# Editing an antibody against a bacterial plasmid stabilization protein

Target sequence: MSSTWQAWSVIWLPQAAKDMRRLDQKTRERVFDAVGRYAQTGVGDVKMLVGGSNEWRLRVGDWRVRFTVELDPRGMHVLHVLARGKAYER

Starting antibody Fv: VH: EVQLVESGGGLVQPGGSLRLSCAASGFTSKYLYFHWVRQSPGKGLEWVARIRPDGSNPRYADSVKGRFTISADTSKNTAYLQMNSLRAEDTAIYYCSRFPTEQADSLGYWGQGTLVTVSS VL: DIQMTQSPILLSASVGDRVTITCRASQDIRYQVAWYQQRTNGSPRLLIYSTFMLGSGVPSRFSGSRSGTDFTLTISSLQPEDEADYYCQQSYNGRYTFGAGTKVEIK

The target is a bacterial plasmid stabilization protein. The starting antibody covers its strand at V10 to W12, helical surfaces around P14 and from F32 to T41, and a patch around E70 and P73. The structures and binding effects described here are computed, not measured.

Antibody residues carry HC (heavy chain) or LC (light chain), and unprefixed residues belong to the target. Numbering is sequential along each chain. Each trial edits the template, the best design so far.

## Trial 1: LC Y to F at position 92

LC Y92, in CDR-L3, rests against P73. The variant is predicted to bind about as strongly as the template, which stays unchanged. Phenylalanine makes no lasting target contact, suggesting that the tyrosine's contribution is modest.

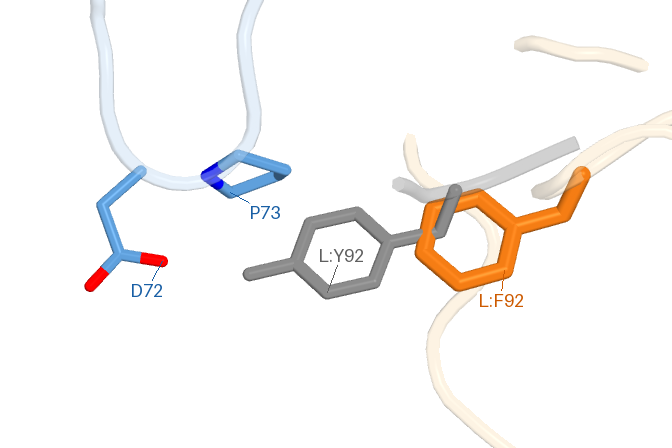
LC Y to F at position 92 beside D72 and P73, with the old side chain gray, the new one orange and target residues blue. In every panel, a dashed line is a polar contact in that particular model; the text counts only contacts that most of the models share.

## Trial 2: HC Y to K at position 31, LC Y to R at 31, LC Y to F at 49

HC Y31 lies against Q40 and T41, LC Y31 against I11, L13 and P14, and framework residue LC Y49 against F32. Our model estimates that these edits greatly diminish binding, and we keep the template. The variant has no reliable pose. Trading rings for flexible, charged chains may cost packing, though no edit is tested alone.

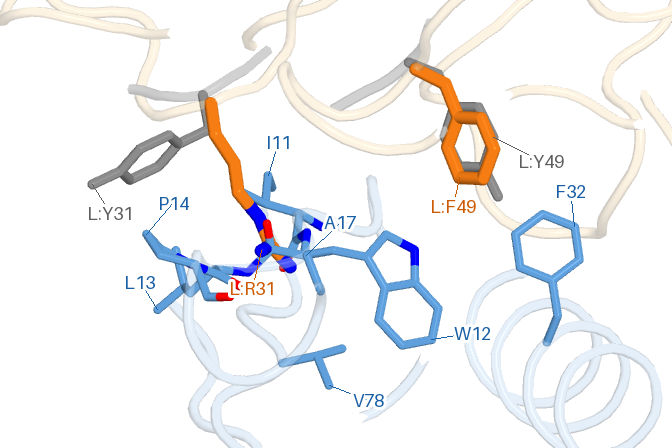
LC Y to R at position 31 and Y to F at 49, overlaid on the template's pose near I11, L13, P14 and F32.

## Trial 3: HC F to Y at position 99, LC R to G at 30, LC Y to F at 92

HC F99 has no stable target contact, LC R30 forms a salt bridge with E70, and LC Y92 meets P73. The combination seems to diminish predicted affinity and is dropped. Its placement is uncertain. Since LC F92 alone is roughly neutral, suspicion falls on the other two edits.

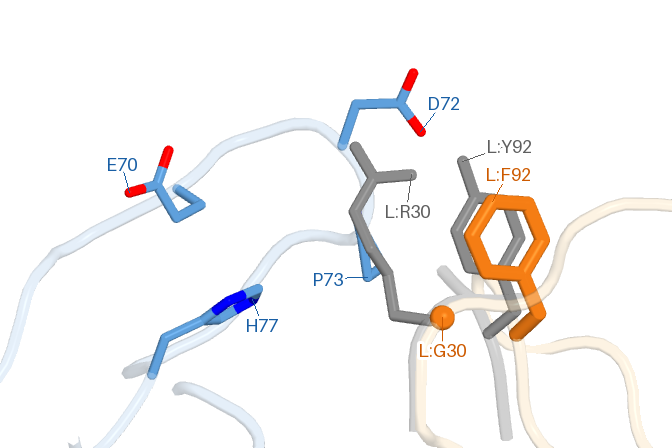
LC R to G at position 30 and Y to F at 92, near E70, P73 and H77.

## Trial 4: HC L to D at position 107, LC R to N at 30, LC S to D at 91

Of these residues, only LC R30 holds a steady target contact, with E70. The variant is expected to bind far less strongly than the template and is set aside. No clear pose emerges. The new aspartates might disturb the antibody's own loop packing, but the contacts cannot identify a cause.

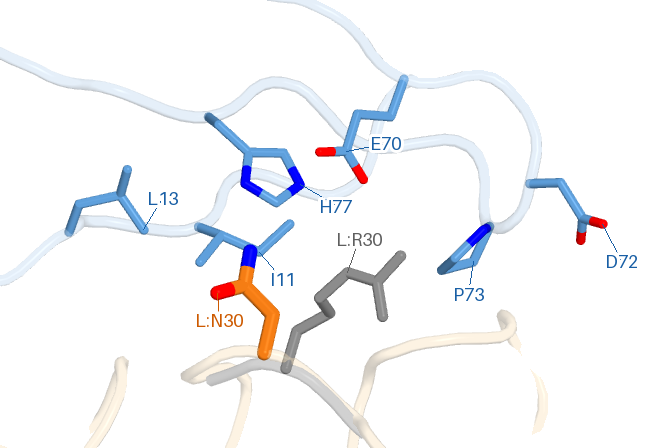
LC R to N at position 30, overlaid on the template's pose near E70 and H77.

## Trial 5: HC E to I at position 102

HC E102, in CDR-H3, only grazes Q40. Our model estimates that isoleucine diminishes binding, so the glutamate stays. Without a dependable pose the reason is unclear, but hydrophobicity alone appears insufficient here.

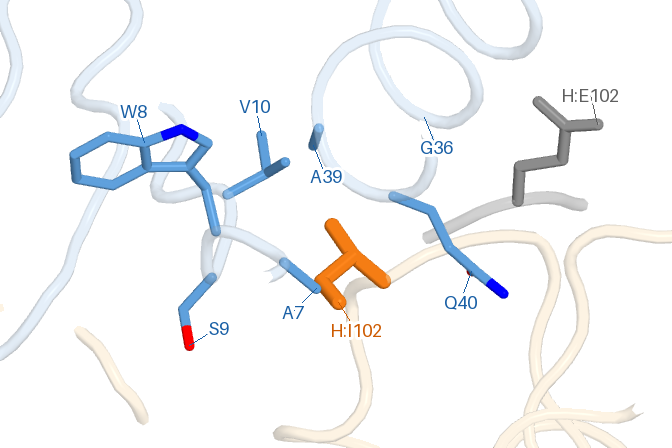
HC E to I at position 102, overlaid on the template's pose near V10, G36 and Q40.

## Trial 6: LC R to K at position 30

LC R30, in CDR-L1, pairs with E70. Lysine seems to lower predicted affinity and is not kept. The pose is uncertain. Lysine preserves the positive charge, so the side chain's shape or hydrogen-bond geometry may matter more than charge.

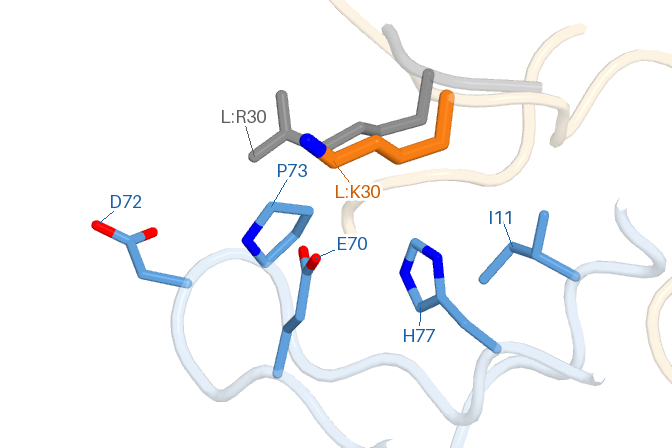
LC R to K at position 30, overlaid on the template's pose near E70 and H77.

## Trial 7: LC Y to W at position 31

LC Y31 sits against I11, L13 and P14. The tryptophan variant is predicted to bind less strongly, and the template stands. The model cannot place it reliably. The larger ring may fit this nonpolar patch poorly.

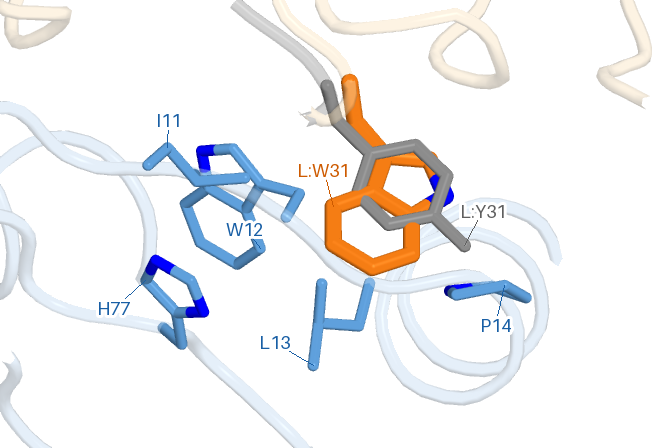
LC Y to W at position 31, near I11, L13 and P14.

## Trial 8: HC E to Y at position 102, LC Q to R at 32, LC Y to W at 92

HC E102 brushes Q40, LC Q32 touches I11, and LC Y92 touches P73. Our model estimates that the edits boost binding, and all three enter the template.

HC Y102 leans against F32 and makes a backbone hydrogen bond with W12. LC R32 keeps I11, reaches P73 and hydrogen-bonds to the backbone of R74, while LC W92 stays on P73. Aromatic packing and arginine's long reach plausibly help, but the credit cannot be divided.

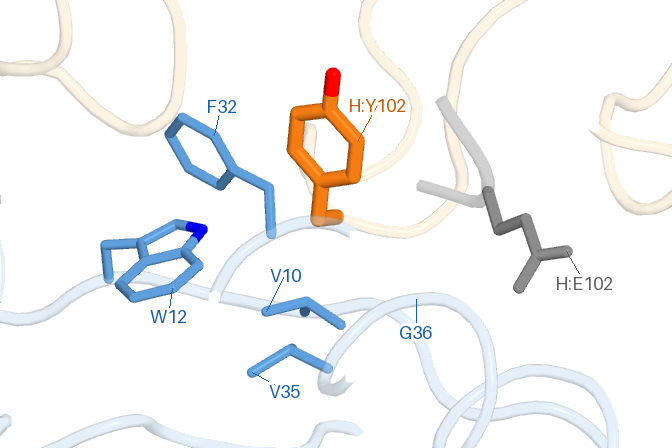
HC E to Y at position 102 near W12 and F32, with the old binder overlaid on the new pose.

## Trial 9: HC Y to I at position 33, LC R to T at 32, LC F to Y at 52

HC Y33 skims Q40, LC R32 engages I11, P73 and R74, and LC F52 rests on P14. These edits seem to reduce predicted affinity sharply and are discarded. No trustworthy pose results. Threonine is probably too short to replace the arginine's contacts, though the other edits may contribute.

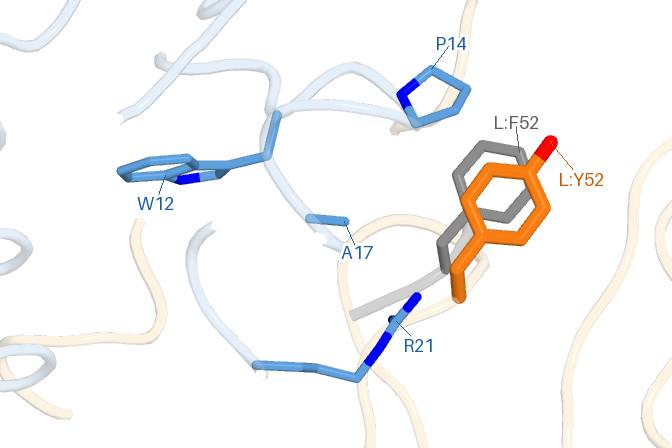
LC F to Y at position 52, near W12, P14 and A17.

## Trial 10: HC A to L at position 104, LC N to I at 93

HC A104 lightly touches V10 and I11, and LC N93 lies against P73. The variant is expected to bind far less strongly, so the template remains. Its pose is unresolved. Leucine might crowd the target strand, or isoleucine might distort CDR-L3.

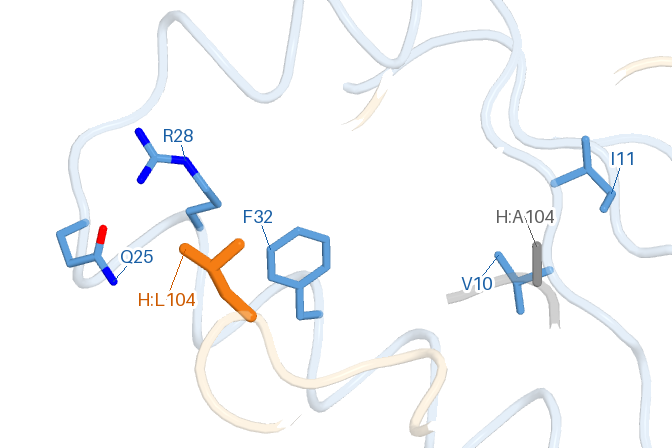
HC A to L at position 104, overlaid on the template's pose near V10, I11 and F32.

## Trial 11: HC T to P at position 101

HC T101 contacts Q40. Our model estimates that proline strengthens binding, and it joins the template. HC P101 keeps Q40 and adds G36. Its ring may settle where glycine leaves room on the helix, while also stiffening CDR-H3.

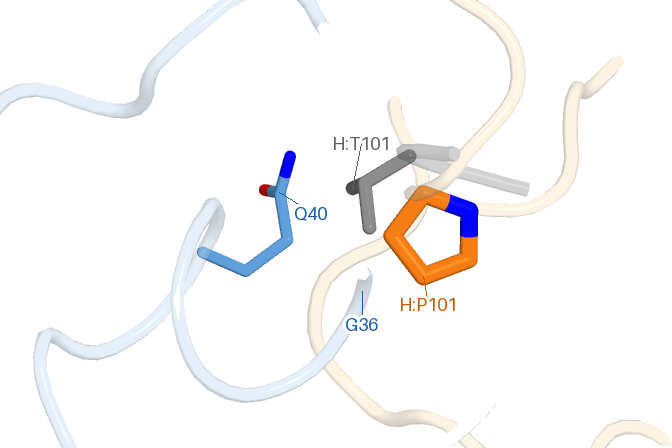
HC T to P at position 101, beside G36 and Q40.

## Trial 12: LC R to D at position 30

LC R30 still forms its salt bridge with E70. Aspartate seems to enhance predicted affinity and is carried forward.

LC D30 lies against H77 and hydrogen-bonds to it. LC Y31 gains contact with I11, while HC A104 loses contact with S9. The salt bridge thus looks dispensable when a short carboxylate engages the histidine instead, a role lysine cannot play in the same way.

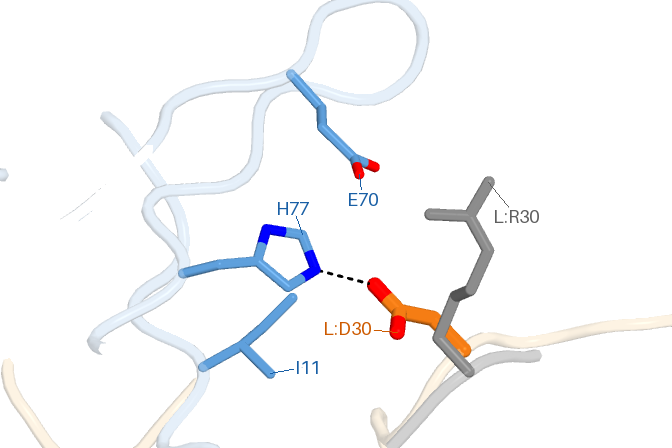
LC R to D at position 30, with I11, E70 and H77.

## Trial 13: HC Y to F at position 102, LC R to Q at 32, LC S to P at 50

HC Y102 engages W12 and F32, LC R32 reaches from I11 to R74, and LC S50 touches W12 and hydrogen-bonds to its backbone. The variant is predicted to bind far less strongly and is not retained. It has no dependable pose. Proline lacks serine's hydroxyl and glutamine lacks arginine's reach, so several contacts may fail together.

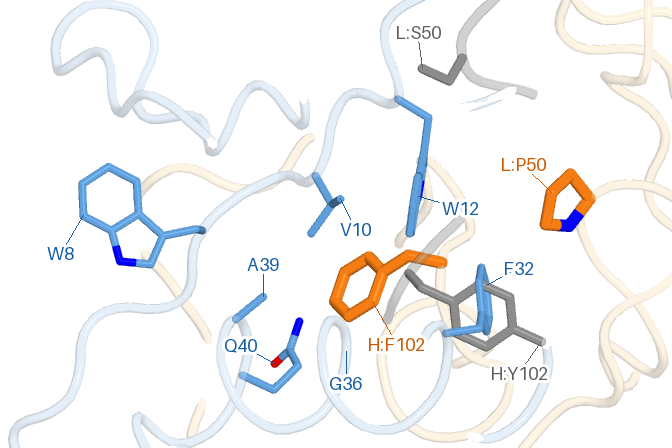
HC Y to F at position 102 and LC S to P at 50, near V10, W12 and F32.

## Trial 14: HC D to T at position 105

HC D105 hydrogen-bonds to S9. Our model estimates that threonine weakens binding, so the aspartate stays. HC T105 makes no lasting target contact. HC P101 also loses G36 and Q40, and HC Y102 loses its bond to W12, suggesting that the aspartate helps position the whole loop.

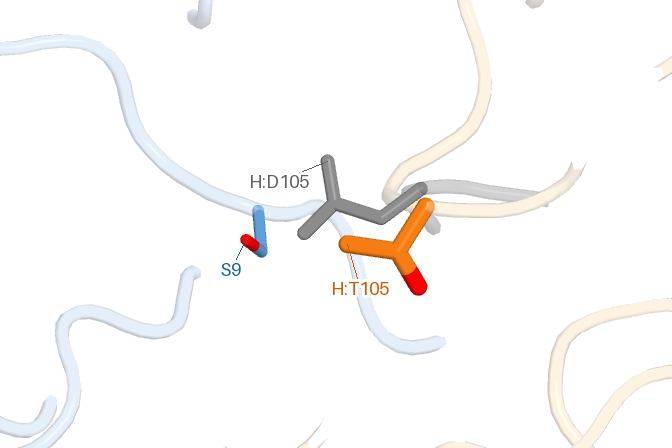
HC D to T at position 105, beside S9.

## Trial 15: HC A to S at position 104, LC F to S at 52

HC A104 grazes V10, and LC F52 sits against P14. The pair seems to enhance predicted affinity, and both edits enter the template.

HC S104 touches S9 and hydrogen-bonds to the backbone of V10. LC S52 only skims P14 and A17, and LC Y31 loses I11. A small hydroxyl side chain plausibly suits the strand's exposed backbone, although neither edit is tested alone.

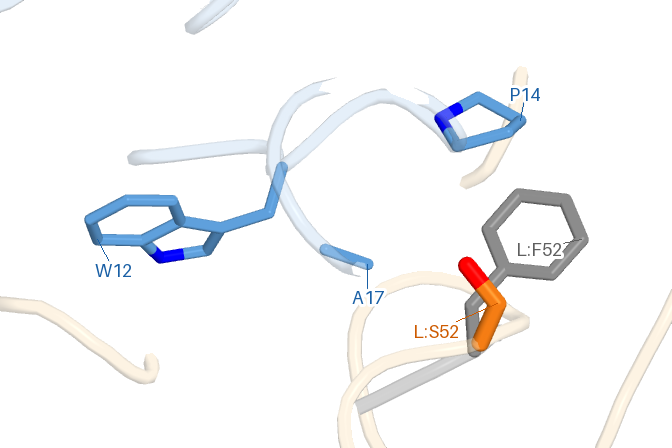
LC F to S at position 52, near W12, P14 and A17.

## Trial 16: HC R to Y at position 52, HC D to N at 105, LC S to N at 52

HC R52 brushes M1 and A7, HC D105 bonds to S9, and LC S52 skims P14 and A17. The variant is expected to bind far less strongly, and the template is kept. Its pose is uncertain. Losing the HC D105 carboxylate may matter, as with threonine, but the other edits cloud that reading.

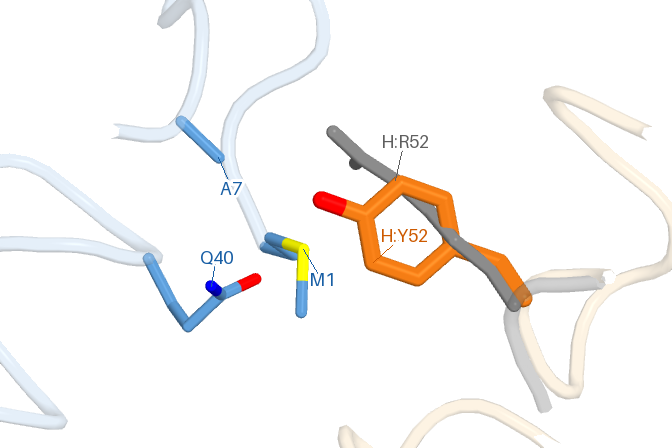
HC R to Y at position 52, overlaid on the template's pose near M1, A7 and Q40.

## The resulting design

The best design comes from trial 15 and carries HC P101, HC Y102, HC S104, LC D30, LC R32, LC S52 and LC W92. It is predicted to bind far more strongly than the starting antibody, with a confidently modelled interface.

Final sequence: VH: EVQLVESGGGLVQPGGSLRLSCAASGFTSKYLYFHWVRQSPGKGLEWVARIRPDGSNPRYADSVKGRFTISADTSKNTAYLQMNSLRAEDTAIYYCSRFPPYQSDSLGYWGQGTLVTVSS VL: DIQMTQSPILLSASVGDRVTITCRASQDIDYRVAWYQQRTNGSPRLLIYSTSMLGSGVPSRFSGSRSGTDFTLTISSLQPEDEADYYCQQSWNGRYTFGAGTKVEIK

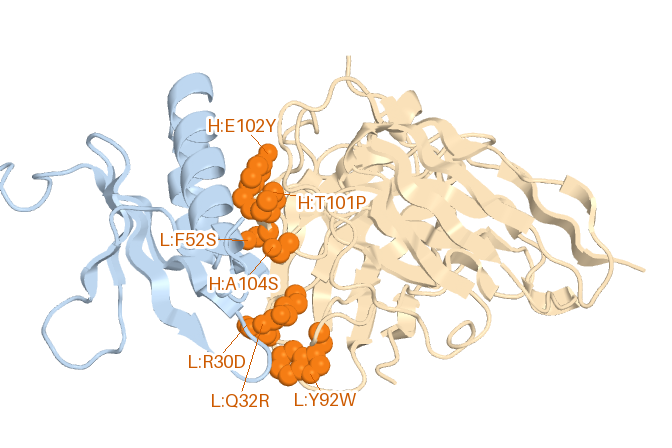
The final complex, with the target pale blue, the antibody pale orange and side chains that differ from the start as orange spheres.

## What this target wants from a binder

The predictions favor small polar side chains along the target strand: HC D105 at S9, HC S104 at V10 and LC S50 at W12. Rings and nonpolar groups cover the neighboring surfaces, with HC P101 at G36 and Q40, HC Y31 at Q40 and T41, HC Y102 at F32, and LC Y31 at L13 and P14. LC Y49 and LC M53 flank W12.

Around P73, the predictions favor the long hydrogen-bond donor LC R32, accompanied by LC W92 and LC N93, with the short acidic LC D30 facing H77. Single edits support HC P101, HC D105, LC D30 and LC Y31 most directly. The other preferences rest on grouped edits or modelled contacts.

The predictions disfavor lysine at LC 30, tryptophan at LC 31, isoleucine at HC 102 and threonine at HC 105. Less certainly, they also argue against bulk at HC 104, a shorter side chain at LC 32 and proline at LC 50.